The target was the bacterial HTH-type transcriptional regulator ImmR.

Target sequence: MDIGKRIRKLREKRGIEQLELAKALHIPQSKMNKIESGYQKRIEPDLLVELSKVLNVTVDYLVGSSNEANISKVEDINYFKNKIAEEFPDIDLMFKDMESLNAEDMKEIYEYIKFKKSQKK

Starting nanobody, numbered sequentially along the chain: EVQLVESGGGLVQTGGSLRLSCTASGSIFDAALVGWYRQVPGTQYELVAGIIVGGKKIYEDSVKGRFTISRDNAKNTLYLQMNSLKPEDTGMYYCAGNFDGGSSRSWGQGTQVTVSS

Predicted complex (target, then binder):
Amino acid sequence: MDIGKRIRKLREKRGIEQLELAKALHIPQSKMNKIESGYQKRIEPDLLVELSKVLNVTVDYLVGSSNEANISKVEDINYFKNKIAEEFPDIDLMFKDMESLNAEDMKEIYEYIKFKKSQKK
Amino acid sequence: EVQLVESGGGLVQTGGSLRLSCTASGSIFDAALVGWYRQVPGTQYELVAGIIVGGKKIYEDSVKGRFTISRDNAKNTLYLQMNSLKPEDTGMYYCAGNFDGGSSRSWGQGTQVTVSS
Repeated sequence: MDIGKRIRKLREKRGIEQLELAKALHIPQSKMNKIESGYQKRIEPDLLVELSKVLNVTVDYLVGSSNEANISKVEDINYFKNKIAEEFPDIDLMFKDMESLNAEDMKEIYEYIKFKKSQKK
Repeated sequence: EVQLVESGGGLVQTGGSLRLSCTASGSIFDAALVGWYRQVPGTQYELVAGIIVGGKKIYEDSVKGRFTISRDNAKNTLYLQMNSLKPEDTGMYYCAGNFDGGSSRSWGQGTQVTVSS
């Protein structure tokens, strides 16, 4: 399955309209349509990274490096990173130093921060 | 079925402000897209402001710089701060989102915003 079809399938599974995704990426809907239809075969690296962030999947999944990416585990890691950043903006974490951590580790870090913050109130 | 309840609408003079609130029975943080829509007469609903699953915010061009979407994940509440309101902002505002991996959009009943001259 080409990259455009993967993007379209993922967007449709989540119920996001093509225009809504295009707006989130700050591109015209016409460009989003050319990408999804396969008319535009090259996707700029920065746009591909933004697609992975907006759709909350790995770049490896988007490019089809496997037929069945483990999206839920990657989604769980990003999910907890985003929760930490939004709920505890004053916590200074260097996520690059945590690259070896899995989704369960990130969940434990989130729960620990949440617990300690609730005790200090 | 996810339930959505809006509040905060009302009557306000031109230049005024309102803050809309929306609570949901499903996780607002986990929604693929959650946002505020308004109905344009004779057309479909248009997204006024939204938050997509990766955290990115979307705004309709006419409200950029005046409206701010935000969420409080601990309270599972979505907000729309509406500043510098104009008569053309008048309408029924709906909280809506795509929850639990489903492809269909859940809709609230709406809250009326009326901006007088």

Every structure and every change in binding described here was predicted by computer, not measured in an experiment.

The first trial made three swaps in the nanobody: D to G at position 30 and A to D at position 32, in CDR1, and G to Y at position 54, in CDR2. D30 had hydrogen-bonded to the target's Y79, A32 had rested against its R14 and I16, and G54 had made a backbone-to-backbone hydrogen bond with its V54. Predicted affinity was much lower, and the starting nanobody remained the best design so far. The variant could not be placed reliably on the target, and no single swap could be blamed.

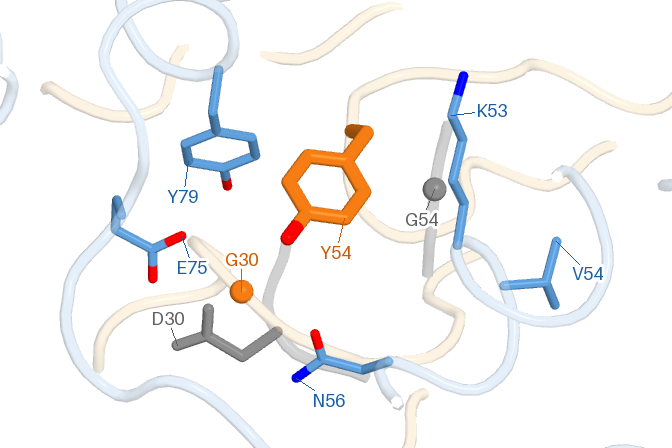
G to Y at 54 and D to G at 30 near the target's K53, V54, N56 and Y79, with old side chains gray, new ones orange and target residues blue. Only one of the repeated predictions is pictured each time, with dashes for its possible hydrogen bonds; the description keeps to bonds found in a majority of the models.

The second trial swapped L to R at position 33, in CDR1, where the leucine lay against the target's E20. This was predicted to be very harmful, and no dependable pose emerged. An arginine beside a glutamate looks attractive, but the site may have needed a compact, nonpolar side chain more than a complementary charge.

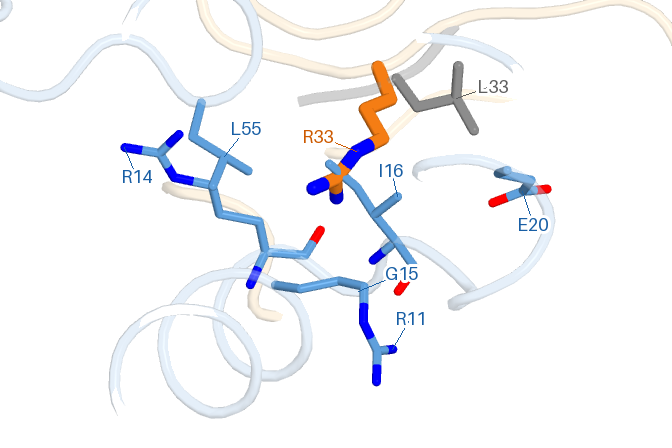
L to R at 33, laid onto the earlier pose, with the target's R14, I16 and E20.

Next came S to H at position 103, in CDR3. The serine had only grazed the target's E12 through G15. Predicted affinity was lower. The histidine brushed K13, R14 and G15 just as lightly, so the contacts did not explain the drop.

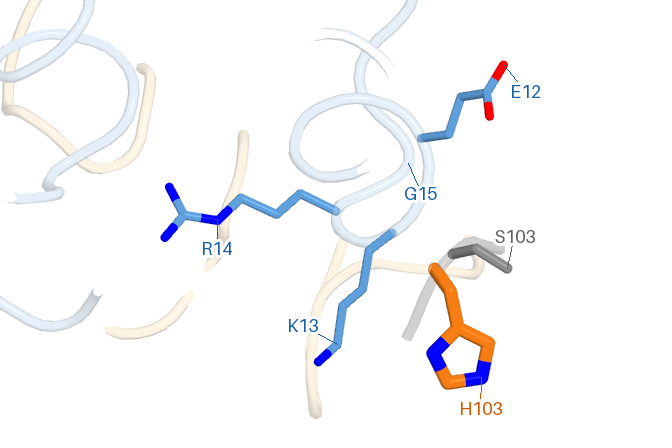
S to H at 103, with the target's E12, K13, R14 and G15.

The fourth trial returned to the leucine beside the target's E20, with L to Q at position 33. The swap was predicted to be harmful, and the pose was uncertain. Glutamine is uncharged and fairly close to leucine in size, which suggested that leucine's branched, hydrophobic character mattered.

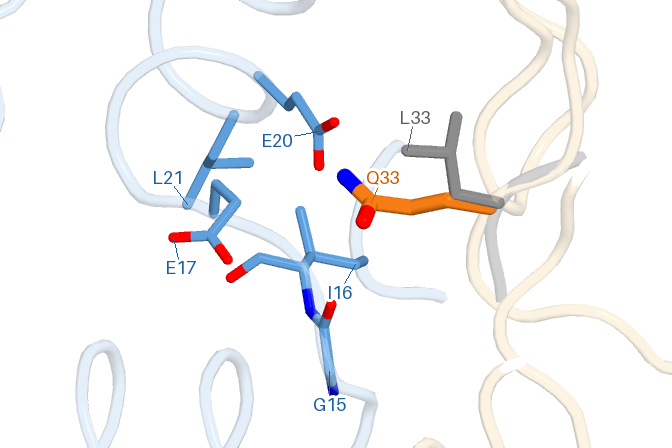
L to Q at 33, laid onto the earlier pose, with the target's I16, E17 and E20.

In CDR3, the fifth trial tested G to S at position 101, where the glycine made glancing contact with the target's K13. This was predicted to be harmless, with affinity about the same, and it was not kept. The serine settled against K13, apparently fitting without adding much.

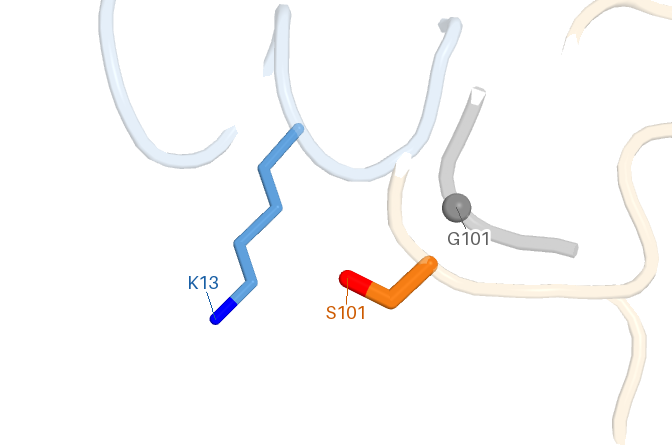
G to S at 101, with the target's K13.

The sixth trial combined A to P at position 32, G to Q at position 101 and R to L at position 105. A32 had touched the target's R14 and I16, and G101 had skimmed K13. R105, in CDR3, had formed a salt bridge with the target's E20 and a hydrogen bond to the backbone of G15. Together they gave lower predicted affinity and no trustworthy pose. Leucine can make neither of arginine's polar bonds, though the other swaps may also have contributed.

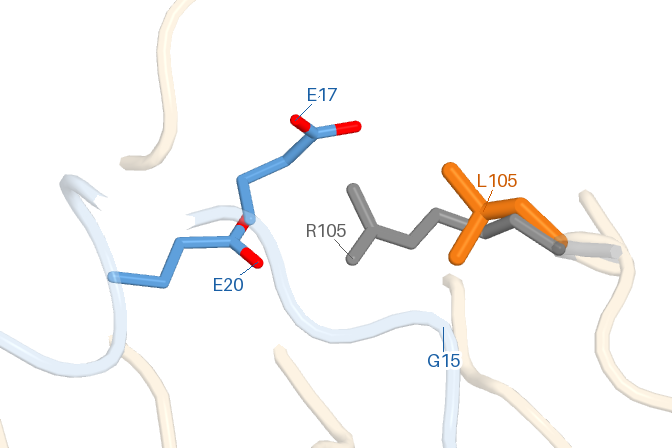
R to L at 105, laid onto the earlier pose, with the target's G15, E17 and E20.

The seventh trial brought F to S at position 29, I to T at position 58 and G to S at position 102, one in each CDR. F29 had lain against the target's Y79, N82, K83 and E86, and I58 against K23 and A24, while G102 had hardly reached K13 and R14. The set was predicted to be harmful, and its placement was unclear. Less hydrophobic contact at 58 was one possible cause, but it was not tested alone.

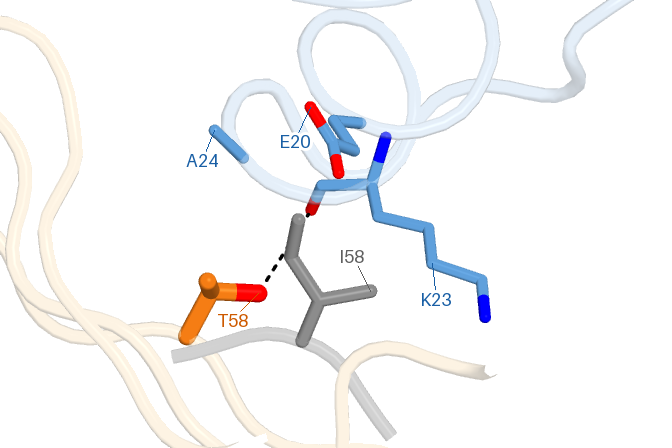
I to T at 58, with the target's E20, K23 and A24.

The eighth trial made only R to N at position 105, replacing the arginine that bonded to the target's G15 and E20. Predicted affinity was lower. The nanobody took a different pose, with N105 faintly touching the target's D90 through L93. Arginine's reach and positive charge had probably helped hold CDR3 at the original site.

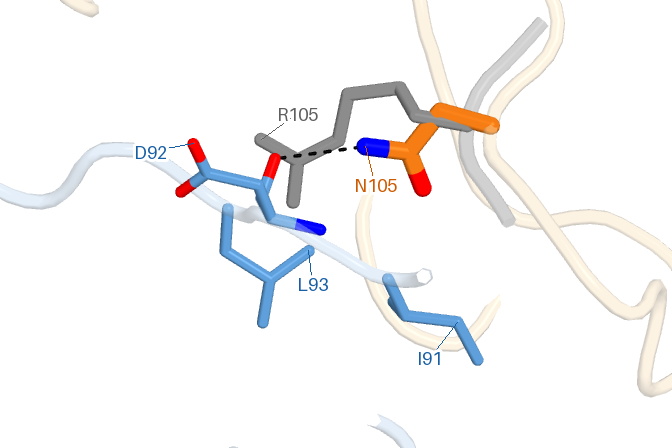
R to N at 105, with the old binder laid onto the new pose, near the target's I91, D92 and L93.

The ninth trial swapped A to Y at position 32, where the alanine sat against the target's R14 and I16. Predicted affinity was higher, and this became the best design so far. The tyrosine kept the contact with R14, though not with I16. An aromatic ring offers an arginine a broad surface to lie against, which may explain the gain.

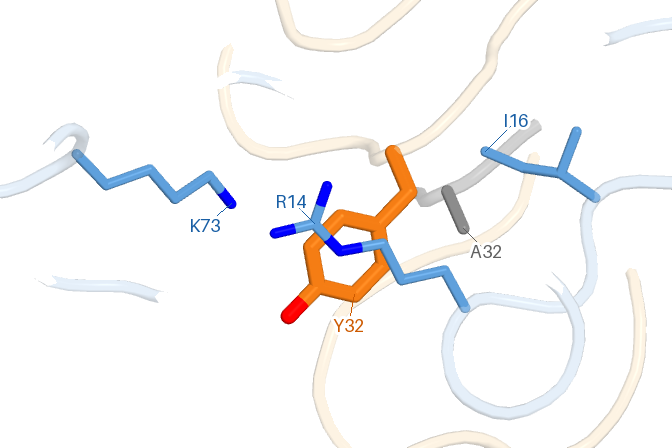
A to Y at 32, with the target's R14, I16 and K73.

With Y32 in place, the tenth trial tested I to T at position 52, in CDR2. The isoleucine had nestled among the target's I16, A24 and V54. The swap was predicted to be harmful. Threonine reached only V54, and the pose shifted. The nanobody's Y32 gained the target's N56, and its N98 gained a hydrogen bond to the backbone of R14. However, its V53 left the target's L55, and its R105 lost a salt bridge with E17. In this setting, the smaller, more polar side chain probably covered the hydrophobic patch less well.

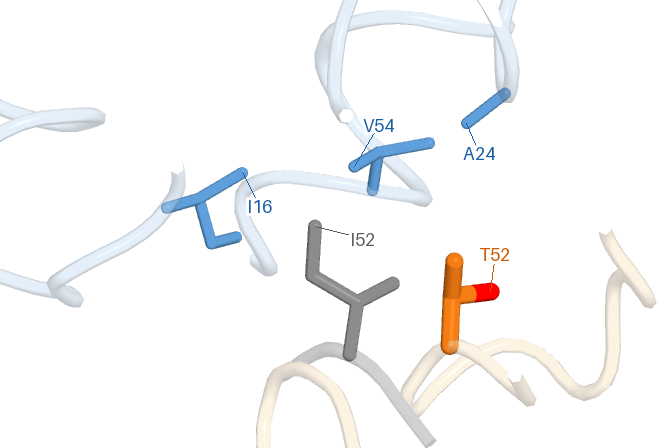
I to T at 52, with the target's I16, A24 and V54.

The eleventh trial made N to D at position 98, in CDR3, where the asparagine rested on the target's G15 and hydrogen-bonded to its backbone. Predicted affinity was far lower, with no reliable pose. Aspartate has nearly the same shape but lacks the amide's hydrogen-bond donor. It would also bring a negative charge near the target's E20, and either difference could have mattered.

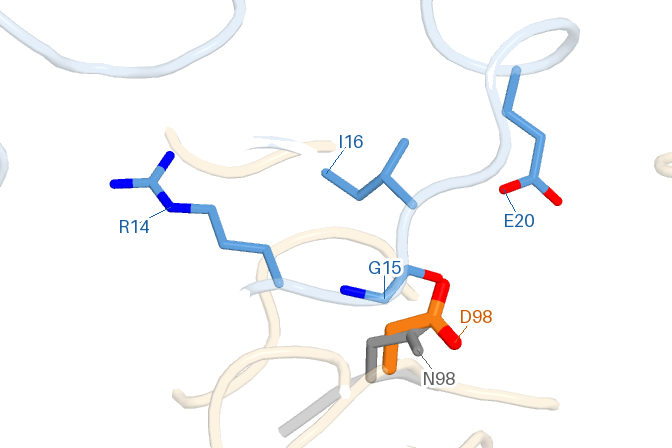
N to D at 98, laid onto the earlier pose, with the target's R14, G15 and E20.

The twelfth trial joined D to W at position 30, Y to D at position 32 and N to Y at position 98. In the best design so far, D30 formed a salt bridge with the target's K83, Y32 leaned on R14, and N98 bonded to the backbone of G15. The combination was predicted to be very harmful, and the complex was poorly defined. Losing both the ring at 32 and the amide at 98 was a plausible cause.

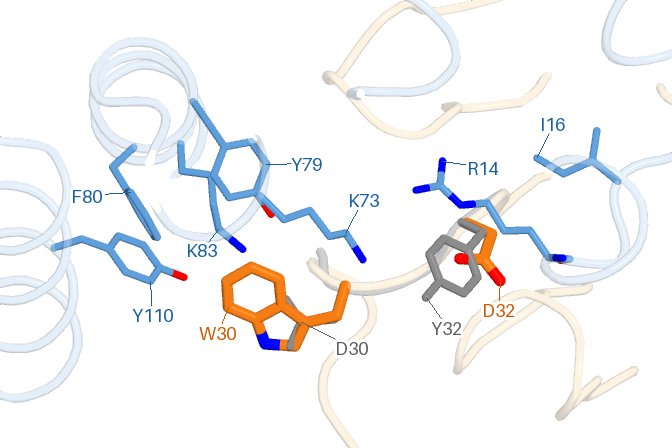
D to W at 30 and Y to D at 32, laid onto the earlier pose, with the target's R14, I16, Y79 and K83.

In the thirteenth trial, the swaps were F to Y at position 29, I to W at position 52 and I to M at position 58. F29 had contacted the target's K83 and E86, I52 its I16, A24 and V54, and I58 its K23 and A24. Predicted affinity was much lower, and no convincing pose was found. Tryptophan may have been too bulky for its site, although the three effects could not be separated.

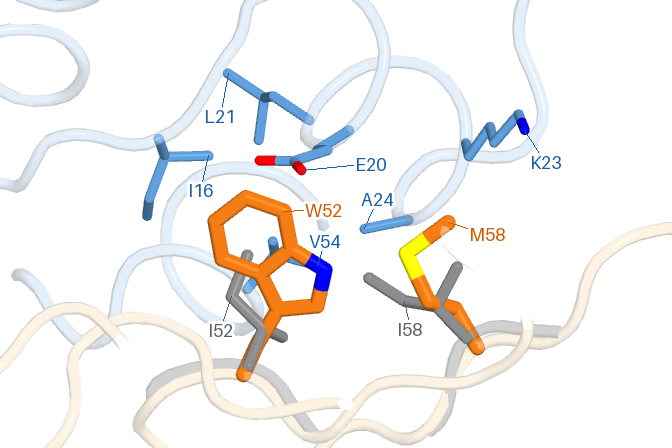
I to W at 52 and I to M at 58, laid onto the earlier pose, with the target's I16, K23, A24 and V54.

The fourteenth trial swapped F to R at position 29, replacing the ring that lay on the target's K83 and E86. This was predicted to be helpful, and the best design so far now carried R29 and Y32. The pose shifted, the arginine found no lasting partner on the target, and the nanobody's framework residue N73 lost touch with the target's E87. The contacts did not explain the gain, but they suggested that this patch was dispensable.

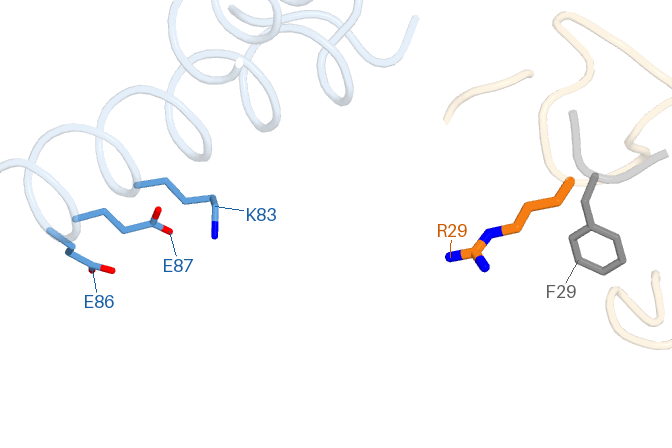
F to R at 29, with the target's K83, E86 and E87.

The fifteenth trial combined I to T at position 52, G to D at position 54 and G to S at position 102. I52 had touched the target's I16, A24 and V54, G54 had bonded to the backbone of the target's V54, and G102 had no consistent contact. Predicted affinity was higher, and all three were carried forward.

T52 again reached only the target's V54, and S102 grazed K13. D54 lay against the target's K53 and V54, despite the like charge of E50 nearby. The nanobody's K56 gave up the target's H26 and a hydrogen bond to the A24 backbone, and settled against E50 and V54. Its Y32 gained the target's N56, while its V53 left L55. Since T52 alone had been predicted to be harmful earlier, either its effect depended on its surroundings or the other swaps outweighed it.

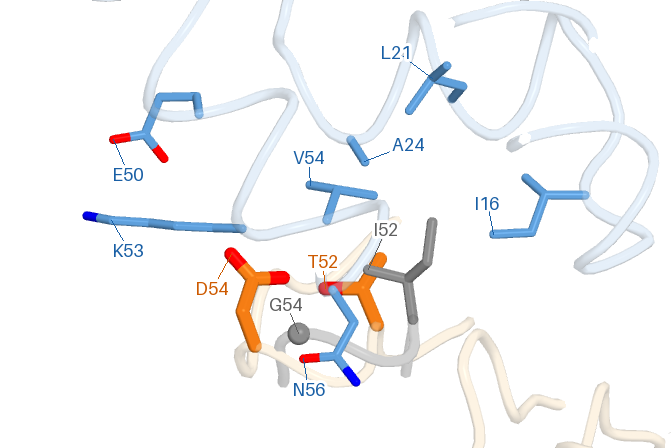
I to T at 52 and G to D at 54, with the target's I16, A24, E50, K53 and V54.

The sixteenth trial tested Y to F at position 32, D to L at position 54 and I to L at position 58. Y32 had touched the target's R14 and N56, D54 its K53 and V54 close to E50, and I58 its K23 and A24. These swaps were predicted to be very harmful, leaving the pose unresolved. Two looked conservative and the other removed a possible charge repulsion, so the result had no obvious explanation.

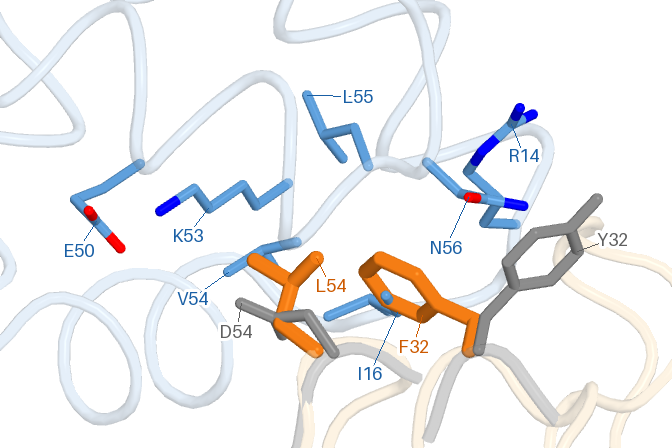
Y to F at 32 and D to L at 54, laid onto the earlier pose, with the target's R14, E50, K53, V54 and N56.

The seventeenth trial made Y to A at position 32, D to G at position 54 and K to L at position 57. Y32 had spanned the target's R14 and N56, and D54 had met its K53 and V54, while K57, in CDR2, had no regular partner. Predicted affinity was far lower. A32 touched only R14, G54 made a backbone hydrogen bond with the target's K53, and L57 stayed unengaged. The nanobody's K56 also no longer lay against the target's E50. Removing the tyrosine probably accounted for part of the loss, given its earlier advantage over alanine.

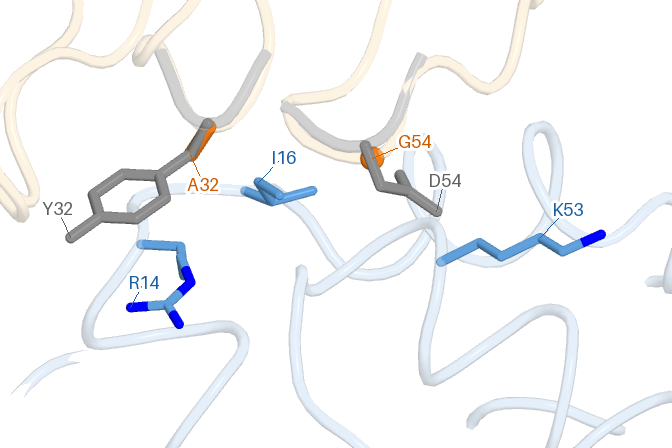
Y to A at 32 and D to G at 54, with the old binder laid onto the new pose, near the target's R14, I16 and K53.

The eighteenth trial brought Y to G at position 32, L to Y at position 33 and S to R at position 103. Y32 had rested on the target's R14 and N56, L33 on I16 and E20, and S103 on K13. The trio was predicted to be very harmful, and the variant had no clear placement. The lost ring, extra bulk at 33 and a positive charge beside K13 could each have contributed.

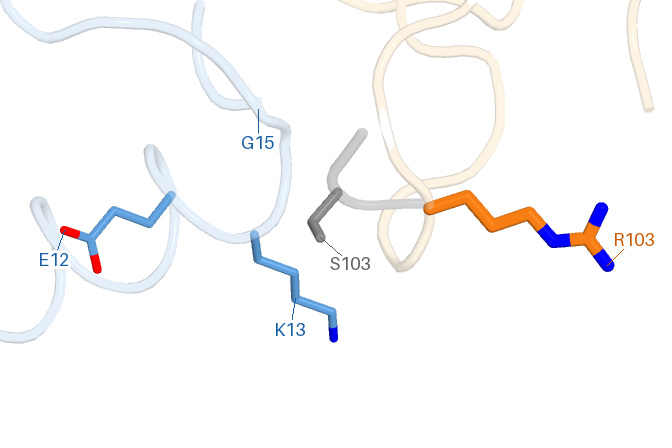
S to R at 103, laid onto the earlier pose, with the target's E12, K13 and G15.

The nineteenth trial combined Y to D at position 32, L to Y at position 33 and K to N at position 56. Y32 had contacted the target's R14 and N56, and L33 its I16 and E20. The nanobody's K56, in CDR2, had stretched along the target's A24 and V54 and formed a salt bridge with E50. Predicted affinity was much lower, without a credible pose. Asparagine could not preserve that salt bridge, but the CDR1 swaps might have been just as costly.

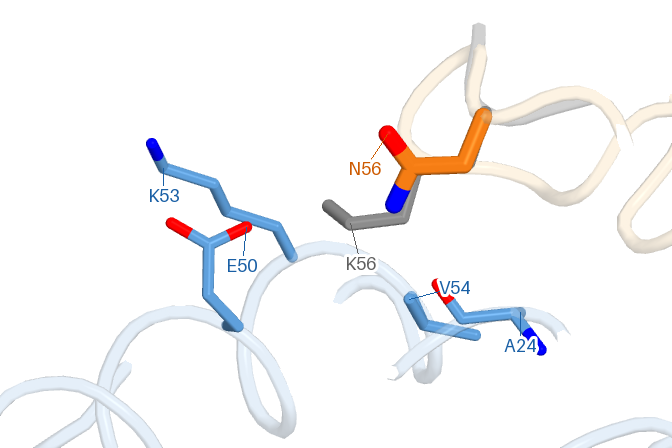
K to N at 56, laid onto the earlier pose, with the target's A24, E50, K53 and V54.

The best design overall came from the fifteenth trial, carrying R29, Y32, T52, D54 and S102. Its predicted affinity was much higher than that of the starting nanobody, and its interface was modelled with confidence.

Final sequence: EVQLVESGGGLVQTGGSLRLSCTASGSIRDAYLVGWYRQVPGTQYELVAGITVDGKKIYEDSVKGRFTISRDNAKNTLYLQMNSLKPEDTGMYYCAGNFDGSSSRSWGQGTQVTVSS

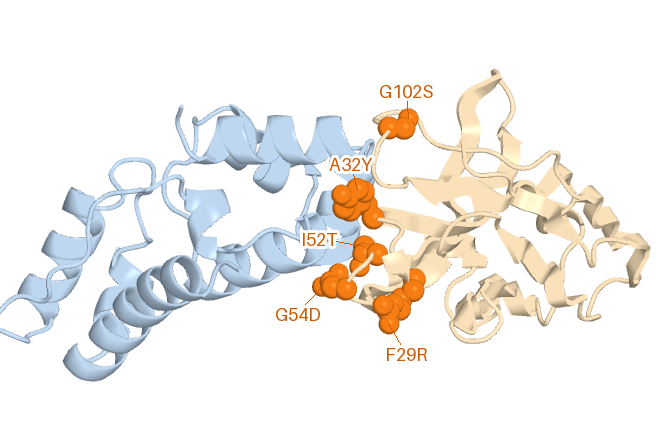
The whole final complex, with the target pale blue, the nanobody pale orange and the side chains that differ from the start as orange spheres.

The predictions favored a binder that gripped two parts of ImmR: the helix, loop and helix running from K13 to A24, and the stretch from E50 to N56. For the first, single swaps supported tyrosine at nanobody position 32 against R14, and compact, hydrophobic leucine at 33 against I16 and E20. They also supported neutral asparagine at 98 and long, positive arginine at 105, both bonding to the target's backbone at G15, with the arginine also pairing with E20. The nanobody's framework Y37 hydrogen-bonded to E20 too, but was never varied.

In CDR2, the favored design placed threonine at 52 on the target's V54, aspartate at 54 beside K53, lysine at 56 opposite E50, and isoleucine at 58 on K23 and A24. The support for these came only from combined swaps, so they were best treated as a set. Elsewhere, arginine was preferred to phenylalanine at 29 despite making no lasting contact, and small residues sufficed at 101 to 103.

The predictions argued against arginine or glutamine at 33, aspartate at 98, histidine at 103, asparagine at 105, and threonine at 52 on its own. Every combination that gave up Y32 also fared far worse. Above all, they favored a close fit and suitable hydrogen-bond donors around the target's G15 loop over simply placing opposite charges nearby.